The target is a YCII-related domain-containing protein from Bacillales.

Target sequence: MRSFLVLLGNKQTGSLREDLLEQHVQHLEAMSRLGCLRLCGPFTDGDGAVMVFSGRSAEEVEDWVMQDPFIKERYYASYDIKEFTEANESNRWLMGEPEA

Starting nanobody, numbered sequentially along the chain: DVQLVESGGGSVQAGGSLRLSCAASGKTRYLAVMGWFRQAPGKEREGVAAGNRGTGNTYYADSVKGRFTVSLDNAENTVYLQMNSLKPEDTALYYCAATLQMISEDIREDEFGYWGQGTQVTVSS

Predicted complex (target, then binder):
């Protein structure tokens, strides 16, 4: 599985409707249950959000983003998708094997 | 729906203190931010203070920093405003407000979807 960063931007002015929030949460729950969504959250300055997906291709991840009610209803009017390689302790932060 | 009910307004002399309370009822589980606005006669309504229920982050207008403290009781769905060192320019109708989303640092009125009726605060010199 490949890792994708999604940045959501251009948030709609005004307050967020409860029904739209509920639809968005249902989408998040579905993505999480399928093992596709690793984390997400709105930025603390109130303008934008981050999502991190595990997917097979950028096209698959874009399809998931486009099905998000926040995108369909233009609560966020833009998104950007960028693939990355995860660095963590299990892969030694992408370092090679130590010499013996 | 969500209903907001303020209490605790009144009259005090300059230098005094008041504590405002606002209880939310109804479908409160999605409320992300609760806070306070005020409107003095002839002025635009302005953000005073707000608190994020999930993160604990707080926001203050520059004019009240160090004098006012916002706090939240998530179990009671209540936001408080402790107002100390009150000045005559703090005289206003104070409104409780709430929203389902994160807010900007400016505490903008258009980001809030739920409003109380307001409670009067009068500070005499």

Nothing here is measured in an assay: all structures and effects on binding are a model's predictions.

## Mutant 1: position 102

Changing M to L at position 102, in the binder's CDR3, is predicted to impair binding. Both side chains rest against target P42, so the contacts don't explain the loss, though branched leucine may fit less comfortably. The starting design remains the reference, meaning the best design so far, on which each mutant is built.

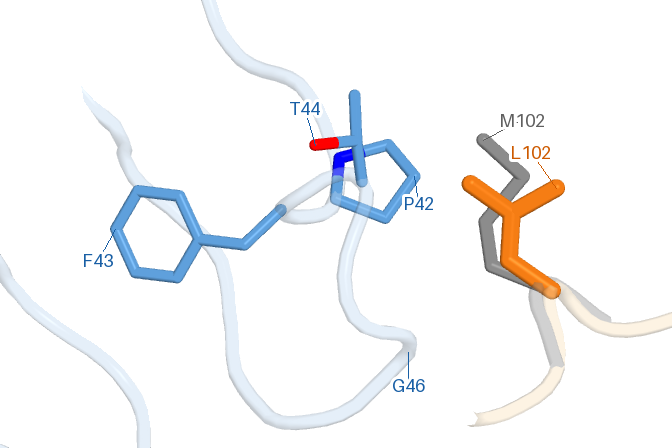
M to L at position 102, with the old side chain gray, the new one orange and target P42, F43, T44 and G46 blue. In every panel, a dashed line is a polar contact in that particular model; the description keeps to bonds found in a majority of the models.

## Mutant 2: position 100

L to F at position 100 in CDR3 is predicted to impair binding severely. L100 nestles against target L16, E18 and L21, whereas with F100 the model cannot place the binder reliably. A rigid phenyl ring may fit this patch poorly, and leucine stays.

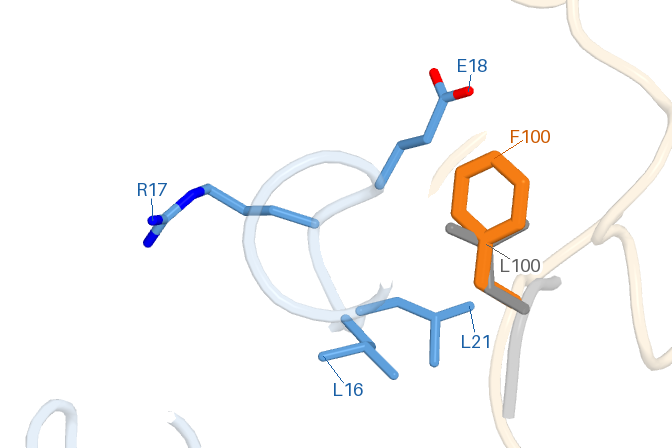
L to F at position 100, beside target L16, R17, E18 and L21.

## Mutant 3: position 103

With I to R at position 103 in CDR3, predicted binding is greatly impaired. I103 only grazes target T44, D45 and G46, and the arginine mutant has no dependable docked structure. Such light contacts don't explain so large a loss, but a long, charged side chain may be hard to accommodate. The mutation is dropped.

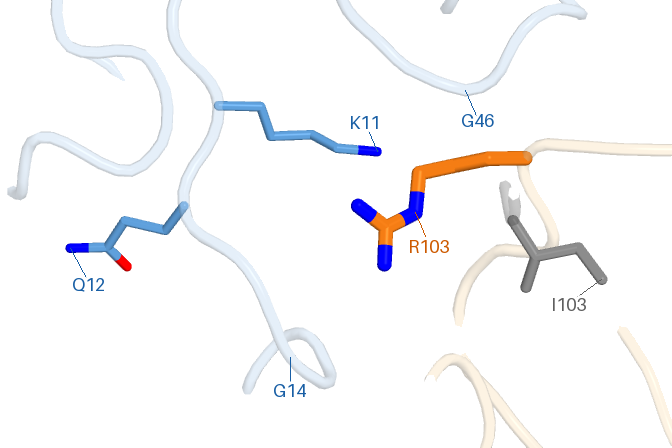
I to R at position 103, with target K11, Q12, G14 and G46.

## Mutant 4: position 101

Q to L at position 101 in CDR3 is expected to impair binding sharply. Q101 hydrogen-bonds to the target's G14 backbone and to Y75 while lying against S15 and L16. Leucine's side chain cannot make those bonds, which plausibly explains why no convincing complex emerges. The reference keeps Q101.

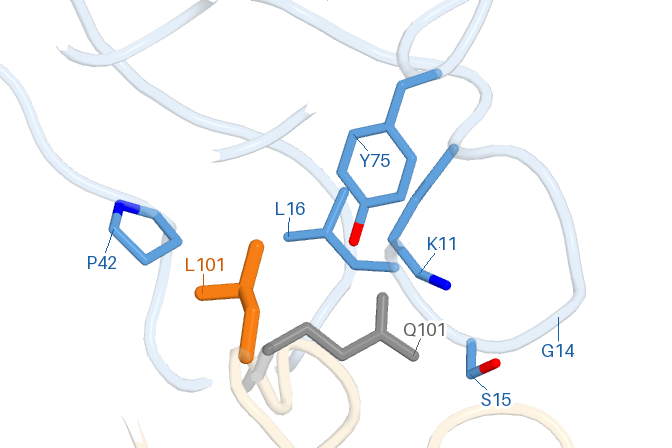
Q to L at position 101, among target K11, G14, S15, L16, P42 and Y75.

## Mutant 5: position 27

In CDR1, K to N at position 27 leaves predicted binding about the same. K27 leans on target E18 and forms salt bridges with E18 and E22. N27 instead hydrogen-bonds to E18, and binder M102 gains contact with target T44. Either these gains compensate or the salt bridges contribute little. K27 is retained.

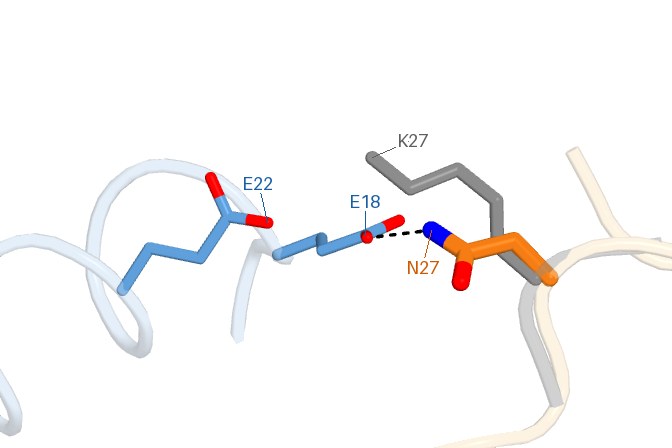
K to N at position 27, near target E18 and E22.

## Mutant 6: position 102

M to F at position 102 is predicted to improve binding. F102 preserves methionine's contact with target P42 and adds a hydrogen bond from its backbone to target K11. The ring may cover the proline better and help seat the loop, as aromatic rings often pair well with proline. This mutant becomes the reference.

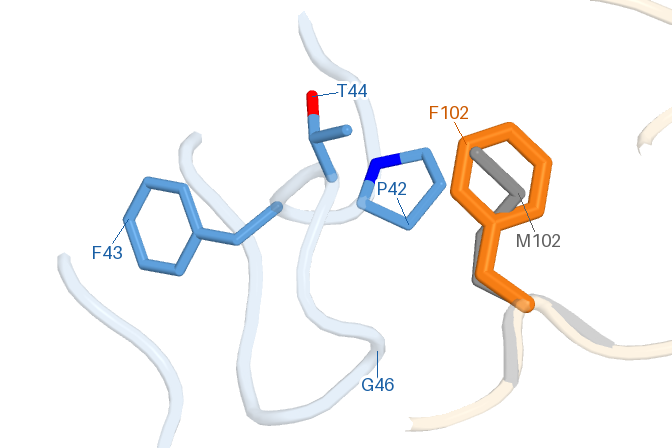
M to F at position 102, with target P42, F43, T44 and G46.

## Mutant 7: position 100

L to F at position 100, now alongside F102, is predicted to impair binding heavily. Leucine's packing against target L16, E18 and L21 again gives way to an uncertain placement of the binder. The gain at position 102 does not rescue this mutation, so the reference stands.

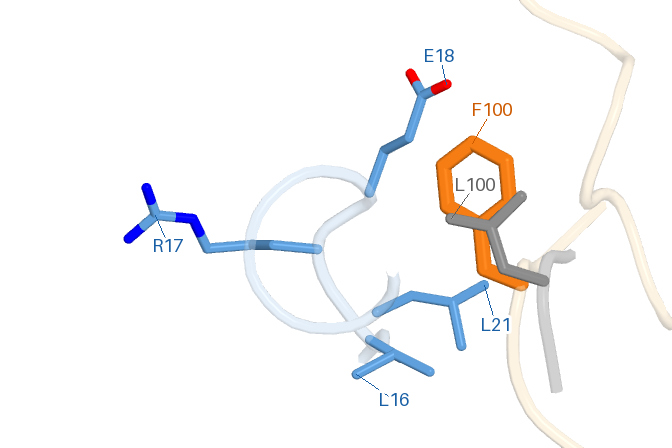
L to F at position 100, shown with target L16, R17, E18 and L21.

## Mutant 8: position 31

Swapping L to I at position 31 in CDR1 makes no appreciable difference to predicted binding. Neither residue touches the target consistently, and their similar size and hydrophobicity probably leave the loop undisturbed. L31 stays.

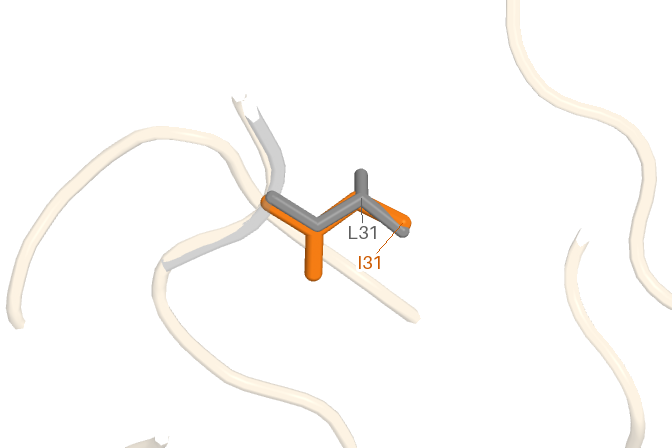
L to I at position 31, with no target residue close enough to draw.

## Mutant 9: position 54

G to R at position 54 in CDR2 is predicted to improve binding. Neither residue makes lasting contact with the target, so the contacts offer no explanation. Reduced loop flexibility or long-range attraction to the net-negative target is possible, but both are conjecture. R54 joins F102 in the reference.

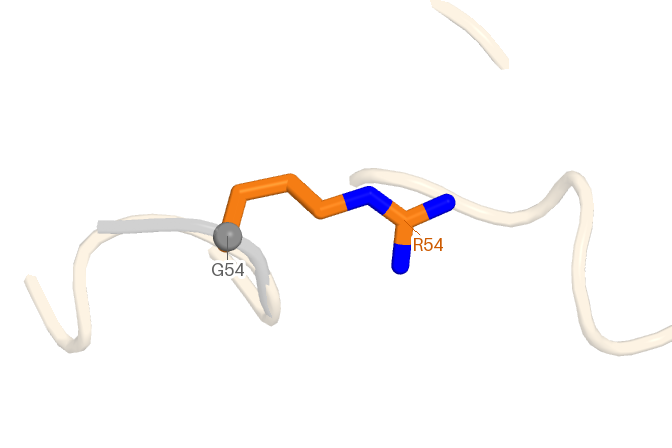
G to R at position 54, with no target residue within drawing range.

## Mutant 10: position 30

Y to K at position 30 in CDR1 is expected to impair binding. In the reference, Y30 lies against target E18 and E22 and hydrogen-bonds to E22. K30 touches E18 and forms a salt bridge with it, but gives up E22. Binder K27 also loses its packing against E18 and its salt bridge to E22. The new charge pair apparently cannot repay these losses, and Y30 is kept.

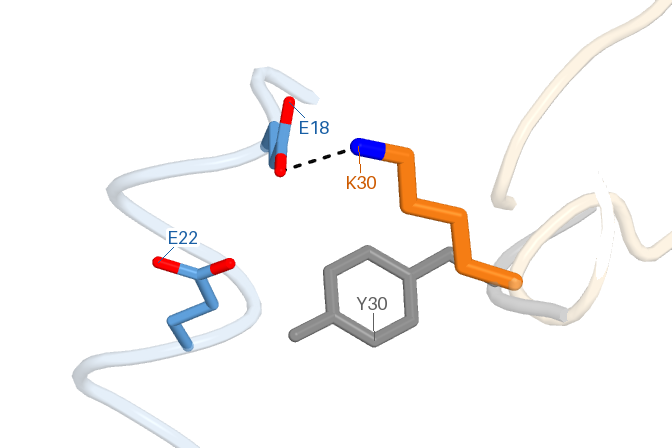
Y to K at position 30, beside target E18 and E22.

## Mutant 11: position 106

After D to E at position 106 in CDR3, predicted binding is essentially unchanged. The charge is conserved, and neither residue engages the target steadily. Binder D1 now comes near the similarly charged target E18, without evident net cost. The mutation is not carried forward.

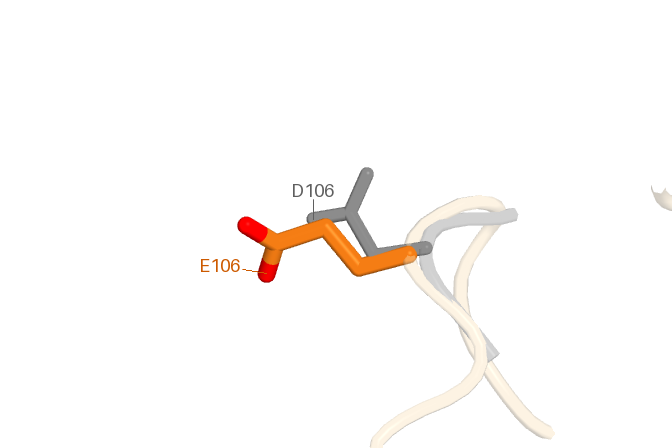
D to E at position 106, with no target residue near enough to show.

## Mutant 12: position 102

Reverting F to M at position 102 is predicted to impair binding. In the current reference, F102 contacts target P42 and T44, and its backbone bonds to K11. Methionine retains only the P42 contact. Phenylalanine's advantage thus holds with R54 present, and it stays.

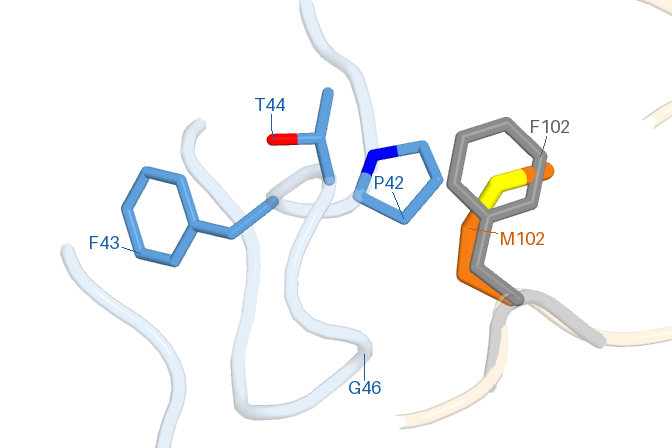
F to M at position 102, near target P42, F43, T44 and G46.

## Mutant 13: position 100

The model predicts that L to Y at position 100 impairs binding. Y100 keeps leucine's contacts with target L16, E18 and L21 and adds a hydrogen bond to E18, so the contacts alone don't explain the loss. Aromatic rings may suit this surface poorly, with tyrosine's hydroxyl perhaps softening the penalty seen for phenylalanine. L100 remains.

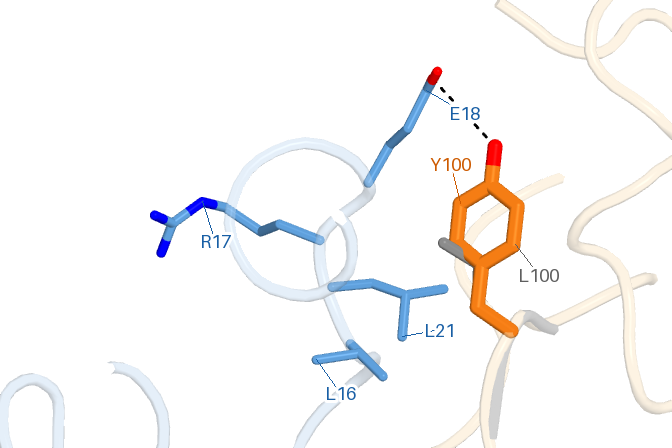
L to Y at position 100, beside target L16, R17, E18 and L21.

## Mutant 14: position 113

G to K at position 113 in CDR3 is predicted to impair binding drastically. G113 just brushes target S15, while K113 presses against it, which hardly explains the loss. Lysine might crowd the neighbouring backbone hydrogen bond between binder D110 and target S15, or the loop may need glycine's flexibility. The reference keeps glycine.

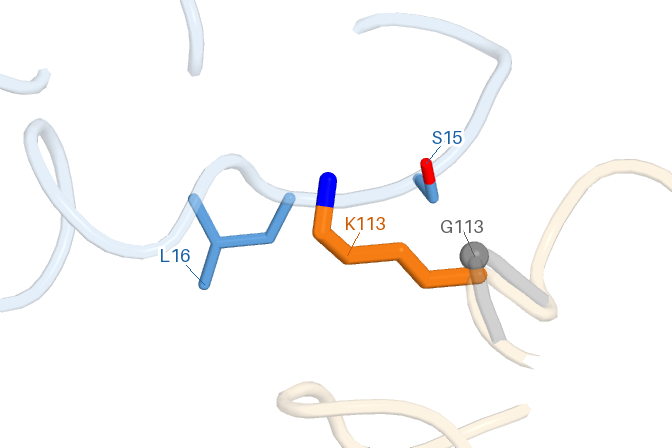
G to K at position 113, with target S15 and L16.

## Mutant 15: position 30

With Y to R at position 30, predicted binding is impaired. Like lysine, arginine contacts target E18 and forms a salt bridge there, but loses tyrosine's packing and hydrogen bond at E22. Binder K27 again loses its E18 packing and E22 salt bridge, suggesting that neighbouring positive side chains compete for this acidic patch. Y30 stays.

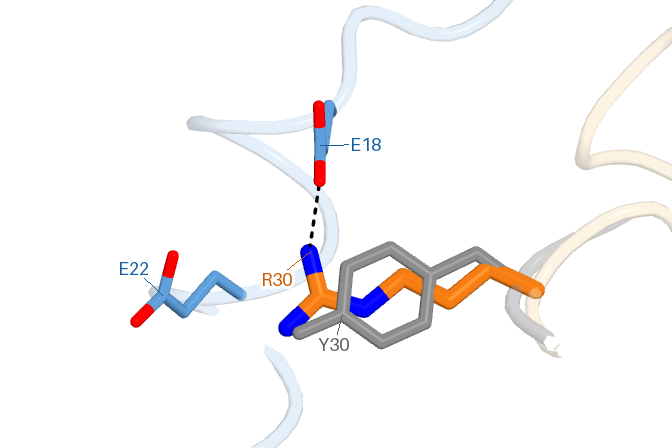
Y to R at position 30, near target E18 and E22.

## Mutant 16: position 102

F to T at position 102 is expected to impair binding severely. T102 keeps the backbone bond to target K11 and the contact with T44, and it reaches G46. However, it no longer touches P42, and binder Q101 stops packing against target S15. F, M and L all reach P42, so leaving the proline uncovered is a likely cause. F102 is retained.

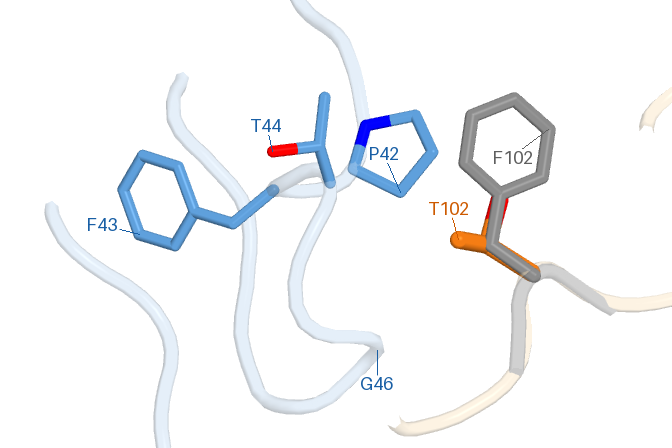
F to T at position 102, with target P42, F43, T44 and G46.

## Mutant 17: position 30

Y to D at position 30 is predicted to impair binding greatly. Tyrosine's packing and hydrogen bond are replaced by a negative charge close to target E18 and E22. The likely repulsion seems to unsettle CDR3 too, where Q101 loses its packing against target S15 and F102 its contact with target T44. The reference is unchanged.

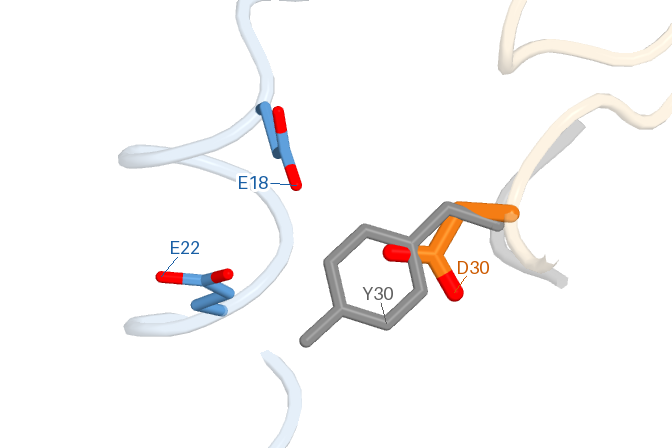
Y to D at position 30, beside target E18 and E22.

## The resulting design

The best design overall combines M to F at position 102 with G to R at position 54. Together they are predicted to improve binding greatly over the start, and the interface is modelled with confidence.

Final sequence: DVQLVESGGGSVQAGGSLRLSCAASGKTRYLAVMGWFRQAPGKEREGVAAGNRRTGNTYYADSVKGRFTVSLDNAENTVYLQMNSLKPEDTALYYCAATLQFISEDIREDEFGYWGQGTQVTVSS

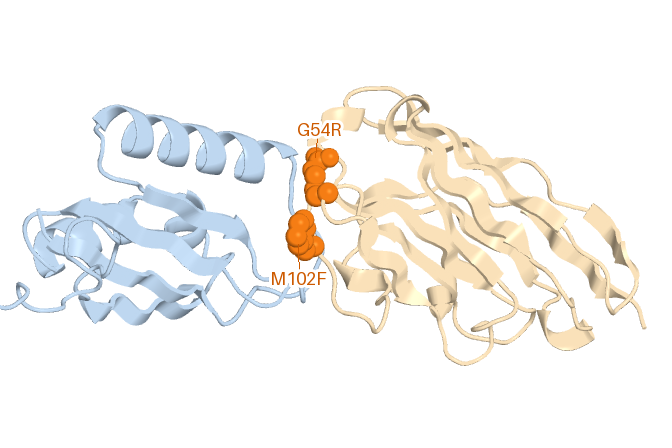
The final complex, with the target pale blue, the binder pale orange and the side chains that differ from the start as orange spheres.

## What the predictions favor

CDR3 carries most of the modelled interface. The predictions favor leucine at position 100 against target L16, E18 and L21, glutamine at 101 for hydrogen bonds to target G14 and Y75, and phenylalanine at 102 over target P42 and T44. Binder D110 pairs backbone to backbone with target S15, and binder E111 forms a salt bridge with target K11, though neither is tested by mutation.

In CDR1, target E18 and E22 are better served by tyrosine at position 30, which both packs and hydrogen-bonds, than by any charged residue tried. Position 27 accepts lysine or asparagine. Arginine is favored over glycine at 54, for reasons the contacts don't reveal.

The predictions argue against F or Y at 100, leucine at 101, a small polar residue at 102, arginine at 103, lysine at 113, and charge at 30, especially negative charge facing the target's glutamates.